# Side-chain requirements of a nanobody designed against a GIY-YIG domain-containing protein

The surface covered by the binder was a largely helical patch, bordered by β-strands, on a GIY-YIG domain-containing protein from Gammaproteobacteria. It offered aliphatic side chains flanked by glutamines and an arginine. The binder was a nanobody (VHH), and a script chose the edits, applying them in each trial to the best design so far. Binding was never measured: all structures and outcomes described here were computed predictions.

Target sequence: MTEPVIWQLYMVQTAAGALYTGITLDVIRRFRQHQQGTGAKALRGKGPLSLQYSSVVGSRAAASRLEYQVKQLTRGKKLQIIASQPASLADWLTQNG

Starting nanobody sequence: DVQLVESGGGLVQPGGSLRLSCAASGFTSDELFMGWFRQAPGKEREFIGAIDTDDGSPFYAVSEKGRFTISRDNSKNTLYLQMNSLRPEDTAVYYCAALAESYVTGRLKRYWGQGTLVTVSS

Folding the sequences together gives this model.
Amino acid sequence: MTEPVIWQLYMVQTAAGALYTGITLDVIRRFRQHQQGTGAKALRGKGPLSLQYSSVVGSRAAASRLEYQVKQLTRGKKLQIIASQPASLADWLTQNG
Amino acid sequence: DVQLVESGGGLVQPGGSLRLSCAASGFTSDELFMGWFRQAPGKEREFIGAIDTDDGSPFYAVSEKGRFTISRDNSKNTLYLQMNSLRPEDTAVYYCAALAESYVTGRLKRYWGQGTLVTVSS
Repeated sequence: MTEPVIWQLYMVQTAAGALYTGITLDVIRRFRQHQQGTGAKALRGKGPLSLQYSSVVGSRAAASRLEYQVKQLTRGKKLQIIASQPASLADWLTQNG
Repeated sequence: DVQLVESGGGLVQPGGSLRLSCAASGFTSDELFMGWFRQAPGKEREFIGAIDTDDGSPFYAVSEKGRFTISRDNSKNTLYLQMNSLRPEDTAVYYCAALAESYVTGRLKRYWGQGTLVTVSS
């Protein structure tokens, strides 16, 4: 039996202060790709980038659902996620989203 | 630069209470939140709660069960963590933290104190 595939959610800030949300199987590797300009087009030329939040989620479907929810949040709510670093983003969104 | 210095840690018996203080200096008006984290041996750093510096509104970790209260004095230079009904599992290093946002660039900056040790033990 293979190990389950575990998706992660993360938030990156650009040098200009914009917040980007993504999901991936490997946050460290994906962030490095963004830093090197080989990741998302939206982040190219926007460095230096900083990783502000990450958490383990689970299935791709669950991670995609959380990604959509986070992208709909106000900047103030996104900053609360970053400030509080919740271990369970799903629980946080249920109570605060 | 923002500087955060915690105090008030120590040894306390189960069921006891303790109040931690965080002296903050170097504020510029970029500060969004001030709050508390803790880290028990062998565990990841865990959010406890924070205060929005604009309106003084506290918010707490989802897992917080109401034993801890965050407050600020009227001078706004000291943040407190009141801990009641302490248990051995509350043993950790407690950190004051701040999150600031540059009004010029929007860039976020996180500040940490040195930490203060709380030990809950018979």

Residues were numbered sequentially along each chain, not by an antibody scheme. In the starting model, binder F33 and L99 together covered target L79, Q80, I82 and A83. Binder E101 formed a salt bridge with target R75, while the backbone of binder G106 and L108 hydrogen-bonded to the target strand residue Q13. The framework reached target S84, D91 and Q95.

## Trial 1: F33T

The CDR1 edit F33T was predicted to destabilize the complex severely. The phenylalanine had rested against target L79, Q80 and A83, and with threonine the binder could not be placed reliably. A smaller, more polar side chain may have covered this helical face too poorly.

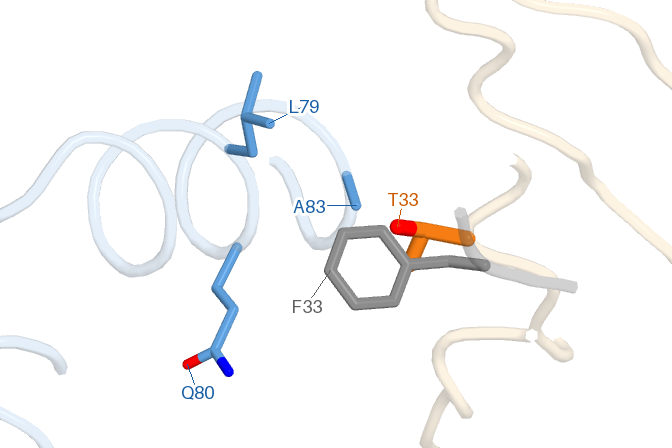
F33T is shown with the old side chain in gray, the new one in orange, and target L79, Q80 and A83 in blue. These views use one predicted model apiece and draw its polar contacts as dashes; some don't hold up in repeat predictions, and the text doesn't count them.

## Trial 2: Y103R

Y103R, in CDR3, was predicted to stabilize the complex and was carried forward. Neither side chain made a lasting contact with the target. However, nearby binder R107 gained hydrogen bonds to the backbone of target T14 and P48 and packed against A15, which suggested an indirect effect through the conformation of the loop.

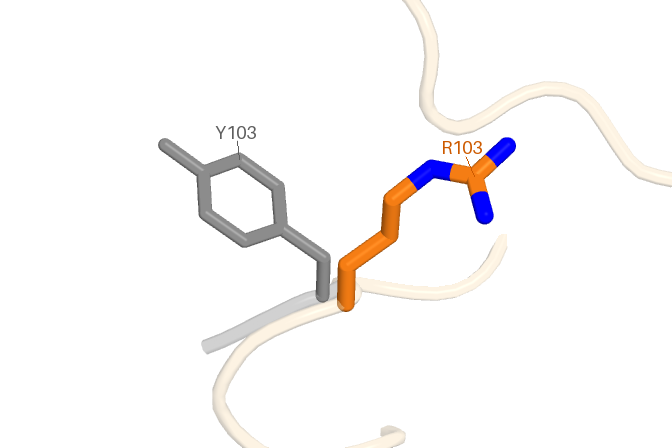
Y103R is shown with no target residue near enough to be drawn.

## Trial 3: E31I

The CDR1 edit E31I gave a predicted stabilization and joined Y103R in the best design so far. It replaced a negative charge with a branched hydrophobic group, but neither residue engaged the target consistently, so the contacts did not explain the gain.

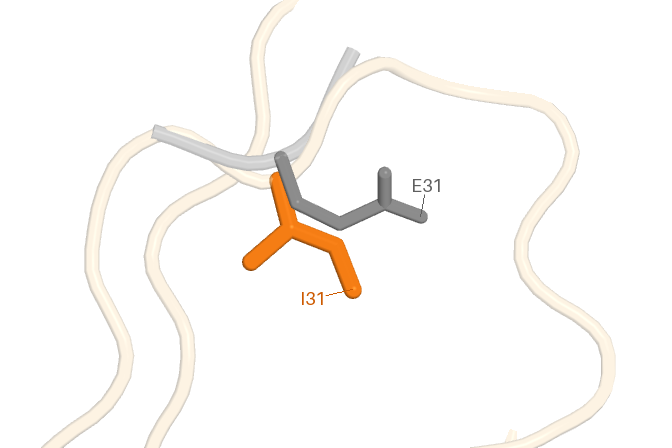
E31I appears alone, since no target residue lies close enough to be drawn.

## Trial 4: D52M

A large destabilization was predicted for D52M, in CDR2. The aspartate had no regular partner on the target, and methionine only grazed target Q80. A longer, nonpolar chain may have been poorly suited to the space beside this amide, although no lost contact accounted for the result.

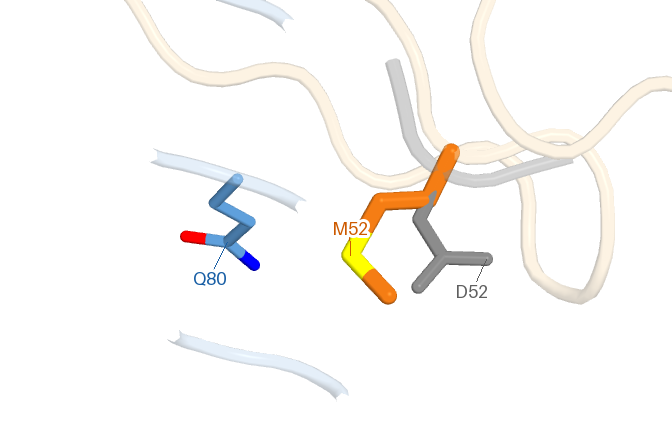
D52M is shown beside target Q80.

## Trial 5: F33L

F33L was predicted to destabilize the complex strongly. Leucine preserved the CDR1 contacts with target L79 and A83 but not with Q80. Binder L108 also lost target I82, while framework F37 gained contact with target S84. Hydrophobic character alone thus appeared insufficient to replace the ring in this background.

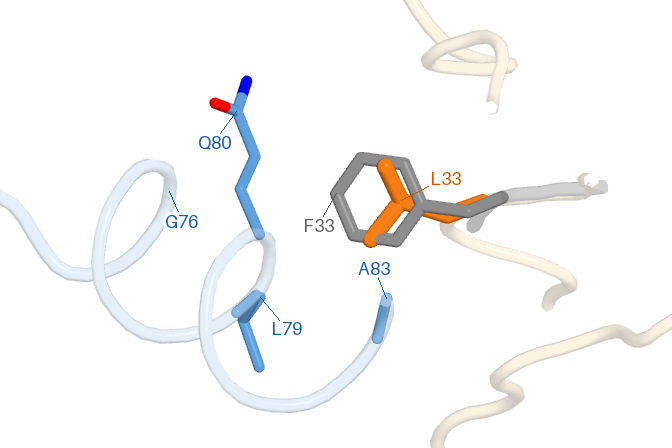
F33L is shown with target G76, L79, Q80 and A83.

## Trial 6: D30G+D55S+E101Q

Together, D30G+D55S+E101Q were predicted to destabilize the complex markedly. Binder positions 30 (CDR1) and 55 (CDR2) had no persistent target contact before or after. In CDR3, the salt bridge to target R75 gave way to faint glutamine contacts with Q13 and R75. Binder L108 again lost target I82, and F37 gained target S84. The missing charge pair was a plausible cause, but this trial could not separate the edits.

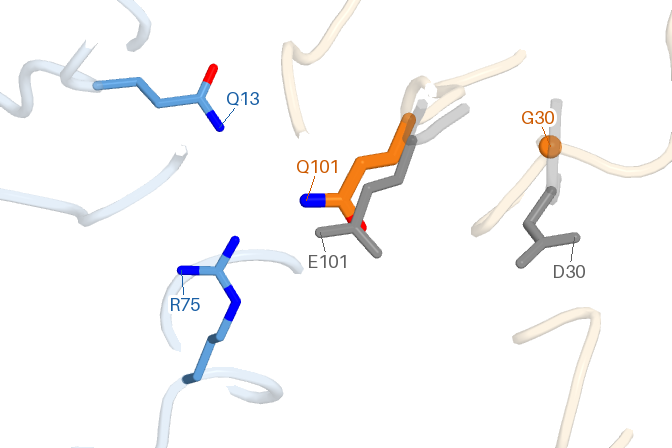
E101Q and D30G are shown with target Q13 and R75.

## Trial 7: F33N

With F33N, the predicted complex was far less stable. Asparagine only brushed target L79 and A83, where the ring had packed, and binder L108 lost target I82. A new hydrogen bond from binder D52 to target Q80 did not compensate, perhaps because an amide made a poor cover for aliphatic side chains.

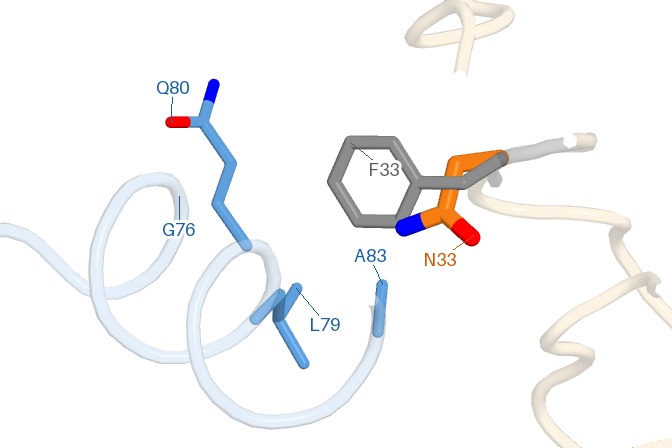
F33N is shown among target G76, L79, Q80 and A83.

## Trial 8: E101F

The CDR3 edit E101F was predicted to destabilize the complex greatly. It removed the carboxylate that had paired with target R75, and no dependable binding arrangement emerged. Aromatic rings can stack against arginine, but nothing indicated that this could replace the salt bridge.

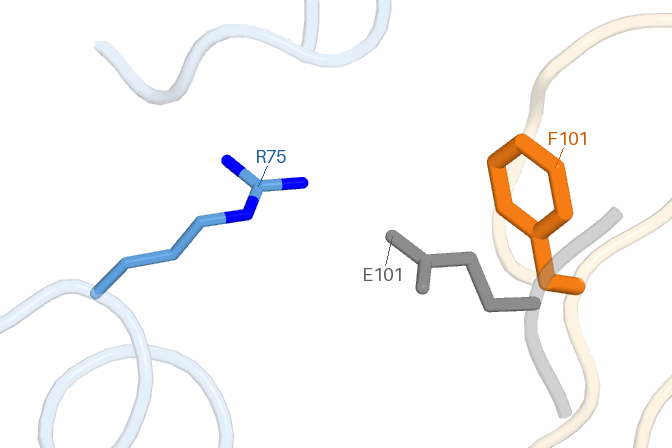
E101F is shown with target R75.

## Trial 9: E101Q

On its own, E101Q was predicted to destabilize the complex. Glutamine, similar to glutamate in size but neutral, kept only marginal contact with target R75, while binder F37 gained target S84. The comparison pointed to the charge itself as useful. The penalty was smaller than in trial 6, implying that D30G, D55S or both had added to that loss.

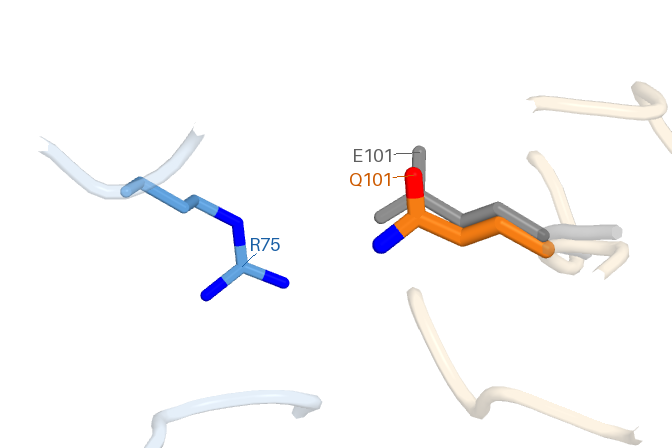
E101Q is shown next to target R75.

## Trial 10: F33V+R107V+R110M

The combination F33V+R107V+R110M was predicted to stabilize the complex, and all three edits were retained. In CDR1, valine kept target L79 and A83 but gave up Q80. In CDR3, R107V exchanged backbone hydrogen bonds with target T14 and P48, and packing against A15, for glancing contacts with Q13, S50 and Q52. R110M replaced hydrogen bonds to the backbone of target I82 and A83 with nonpolar contact at A83.

Elsewhere, binder D52 hydrogen-bonded to target Q80, the backbone of binder Y60 bonded to target Q95, and binder L99 reached target L79, although L108 lost target I82. Since every single edit of F33 had been unfavorable, valine may have depended on this wider rearrangement, or its branched, nonpolar shape may have fitted particularly well. No edit could be credited individually.

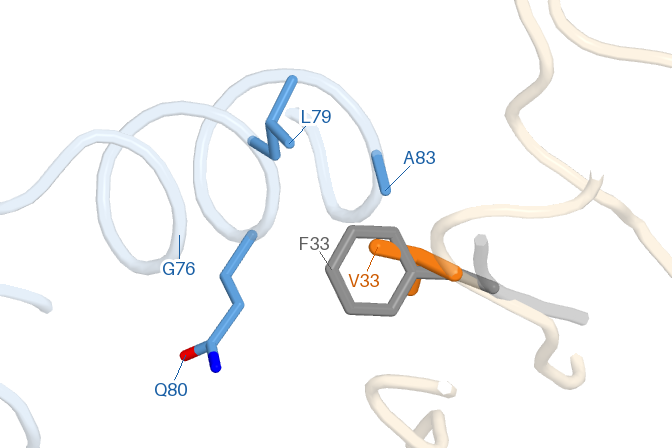
F33V is shown with target G76, L79, Q80 and A83.

## Trial 11: L99W

L99W, in CDR3, brought a steep fall in predicted stability. Leucine had nestled against target L79, I82 and A83, whereas the tryptophan variant had no well-defined placement. The indole was probably too bulky for this central position.

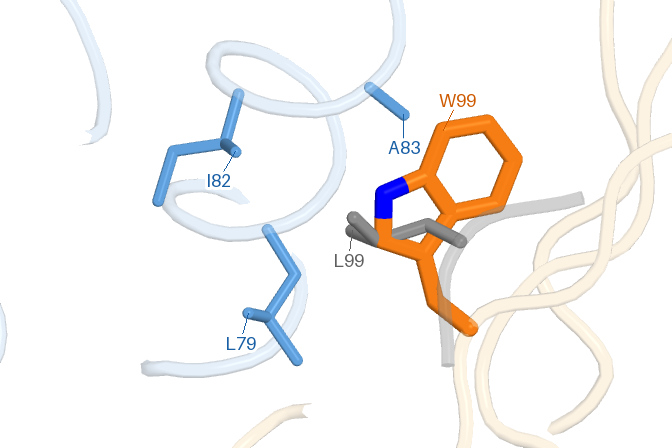
L99W is shown with target L79, I82 and A83.

## Trial 12: F59S+L99I+L108M

F59S+L99I+L108M was predicted to destabilize the complex severely. Previously, F59 in CDR2 had lain against target Q80, L99 against the aliphatic patch, and L108 in CDR3 across target Q13, Q52 and L79. The variant could not be positioned with confidence. Removing a ring while reshaping both leucines may have disturbed too much packing, but the share of each edit was unknown.

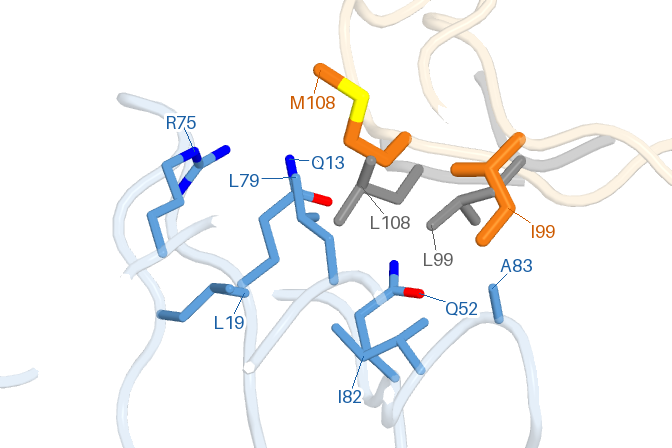
L108M and L99I are overlaid on the earlier design's pose, with target Q13, L19, Q52, R75, L79, I82 and A83.

## Trial 13: F59N+G106I+L108K

The prediction for F59N+G106I+L108K was a much less stable complex. Binder F59 had contacted target Q80, and the CDR3 backbone at G106 and L108 had bonded to target Q13, with L108 also bonding to Q52. No reliable pose remained. Isoleucine could have restricted a backbone conformation open to glycine, and lysine could have brought charge against target L79, but neither effect was separated from the loss of the ring.

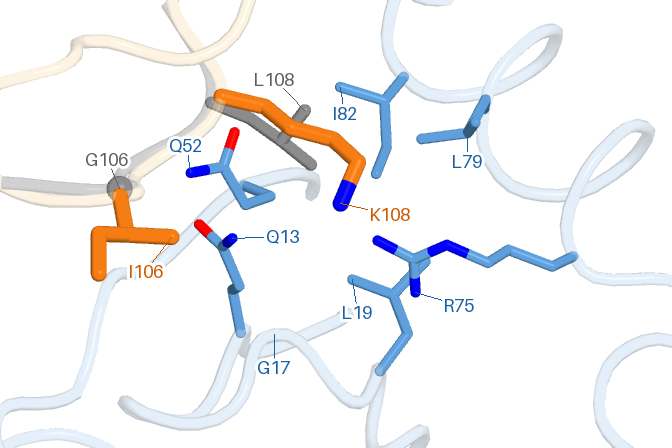
L108K and G106I are overlaid on the earlier design's pose, with target Q13, G17, L19, Q52, R75, L79 and I82.

## Trial 14: V33G

V33G was predicted to destabilize the complex strongly. Glycine removed the CDR1 side chain that had covered target L79 and A83, leaving the binder's position uncertain. Even after the rearrangement of trial 10, this site seemed to need nonpolar bulk, although added backbone flexibility may also have contributed.

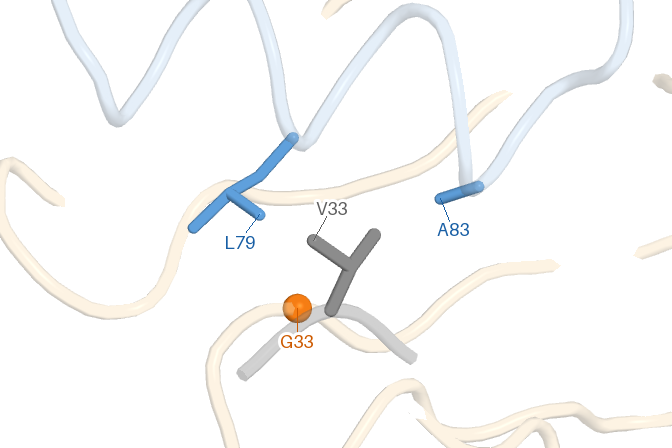
V33G is shown with target L79 and A83.

## Trial 15: D52S+F59H+L108Y

A large predicted destabilization followed D52S+F59H+L108Y. In CDR2, serine kept a hydrogen bond to target Q80 and added one to the G76 backbone, while histidine bonded to and packed against target Q80 and N96. In CDR3, tyrosine retained the backbone bonds of leucine, stopped packing against target Q52, and hydrogen-bonded to target R75 and the G17 backbone. Binder V107 gained target S50.

Against these additions, binder E101 lost its salt bridge to target R75, and framework V62 lost target Q95. Tyrosine may have competed for the arginine, and the new polar contacts may not have repaid the cost of displacing water.

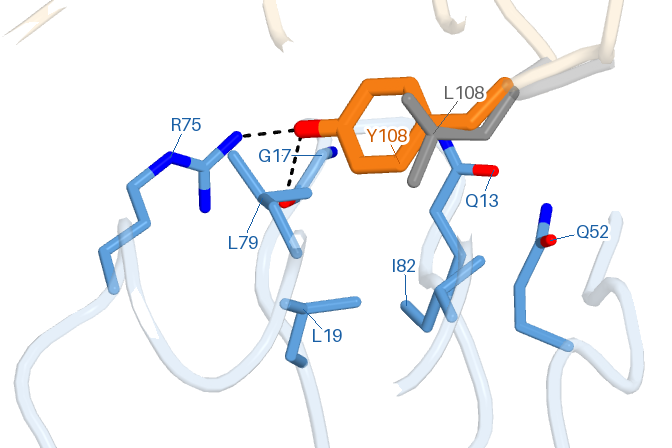
L108Y is shown with target Q13, G17, L19, Q52, R75, L79 and I82.

## Trial 16: D52S+F59L+L99Q

D52S+F59L+L99Q was predicted to destabilize the complex greatly. In CDR2, serine touched target G76 and Q80 without the former hydrogen bond, and leucine contacted target W92 and N96 as well as Q80. In CDR3, glutamine traded packing against target L79, I82 and A83 for a hydrogen bond to the L79 backbone.

Binder S57, E101 and L108 gained contacts with target Q80, Q13 and I82, respectively, while V62 lost target Q95. A polar amide on the aliphatic patch was a likely liability, although L99Q was not tested alone.

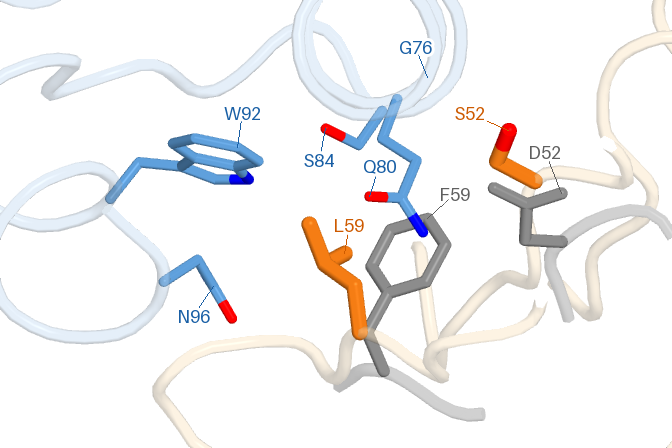
F59L and D52S are shown with target G76, Q80, S84, W92 and N96.

## The final design and the preferences of the target

The best design overall came from trial 10 and carried E31I+F33V+Y103R+R107V+R110M. Its interface was modelled with confidence, and its complex was predicted to be far more stable than the starting one.

Final nanobody sequence: DVQLVESGGGLVQPGGSLRLSCAASGFTSDILVMGWFRQAPGKEREFIGAIDTDDGSPFYAVSEKGRFTISRDNSKNTLYLQMNSLRPEDTAVYYCAALAESRVTGVLKMYWGQGTLVTVSS

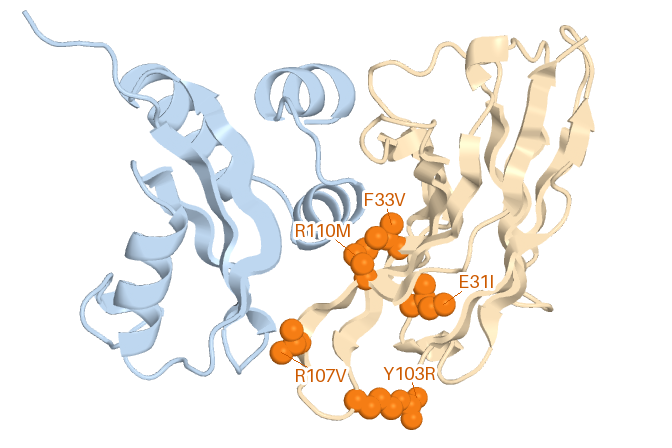
The whole final complex is shown with the target in pale blue, the binder in pale orange, and side chains that differ from the start as orange spheres.

The predictions favored a nonpolar center over target L79, I82 and A83, supplied by binder L32, V33, L99 and M110. Leucine was preferred at position 99. Position 33 accepted phenylalanine, or valine alongside V107 and M110, but not simply any hydrophobic residue. Around this center, the favored design kept a negative charge at 101 for target R75, and G106 and L108 for backbone bonds to the target's strand glutamines. Binder D52 and F59 met target Q80, while framework F47, Y60 and V62 covered target S84, D91 and Q95. Binder I31 and R103 helped without steady contact.

The predictions argued against threonine, asparagine, leucine or glycine at 33, tryptophan at 99, methionine at 52, and loss of the charge at 101. Replacements at 59, 106 and 108 were also disfavored, though only ever tested in combination. Overall, they favored preserving the fitted nonpolar center and the salt bridge over adding hydrogen bonds at their expense.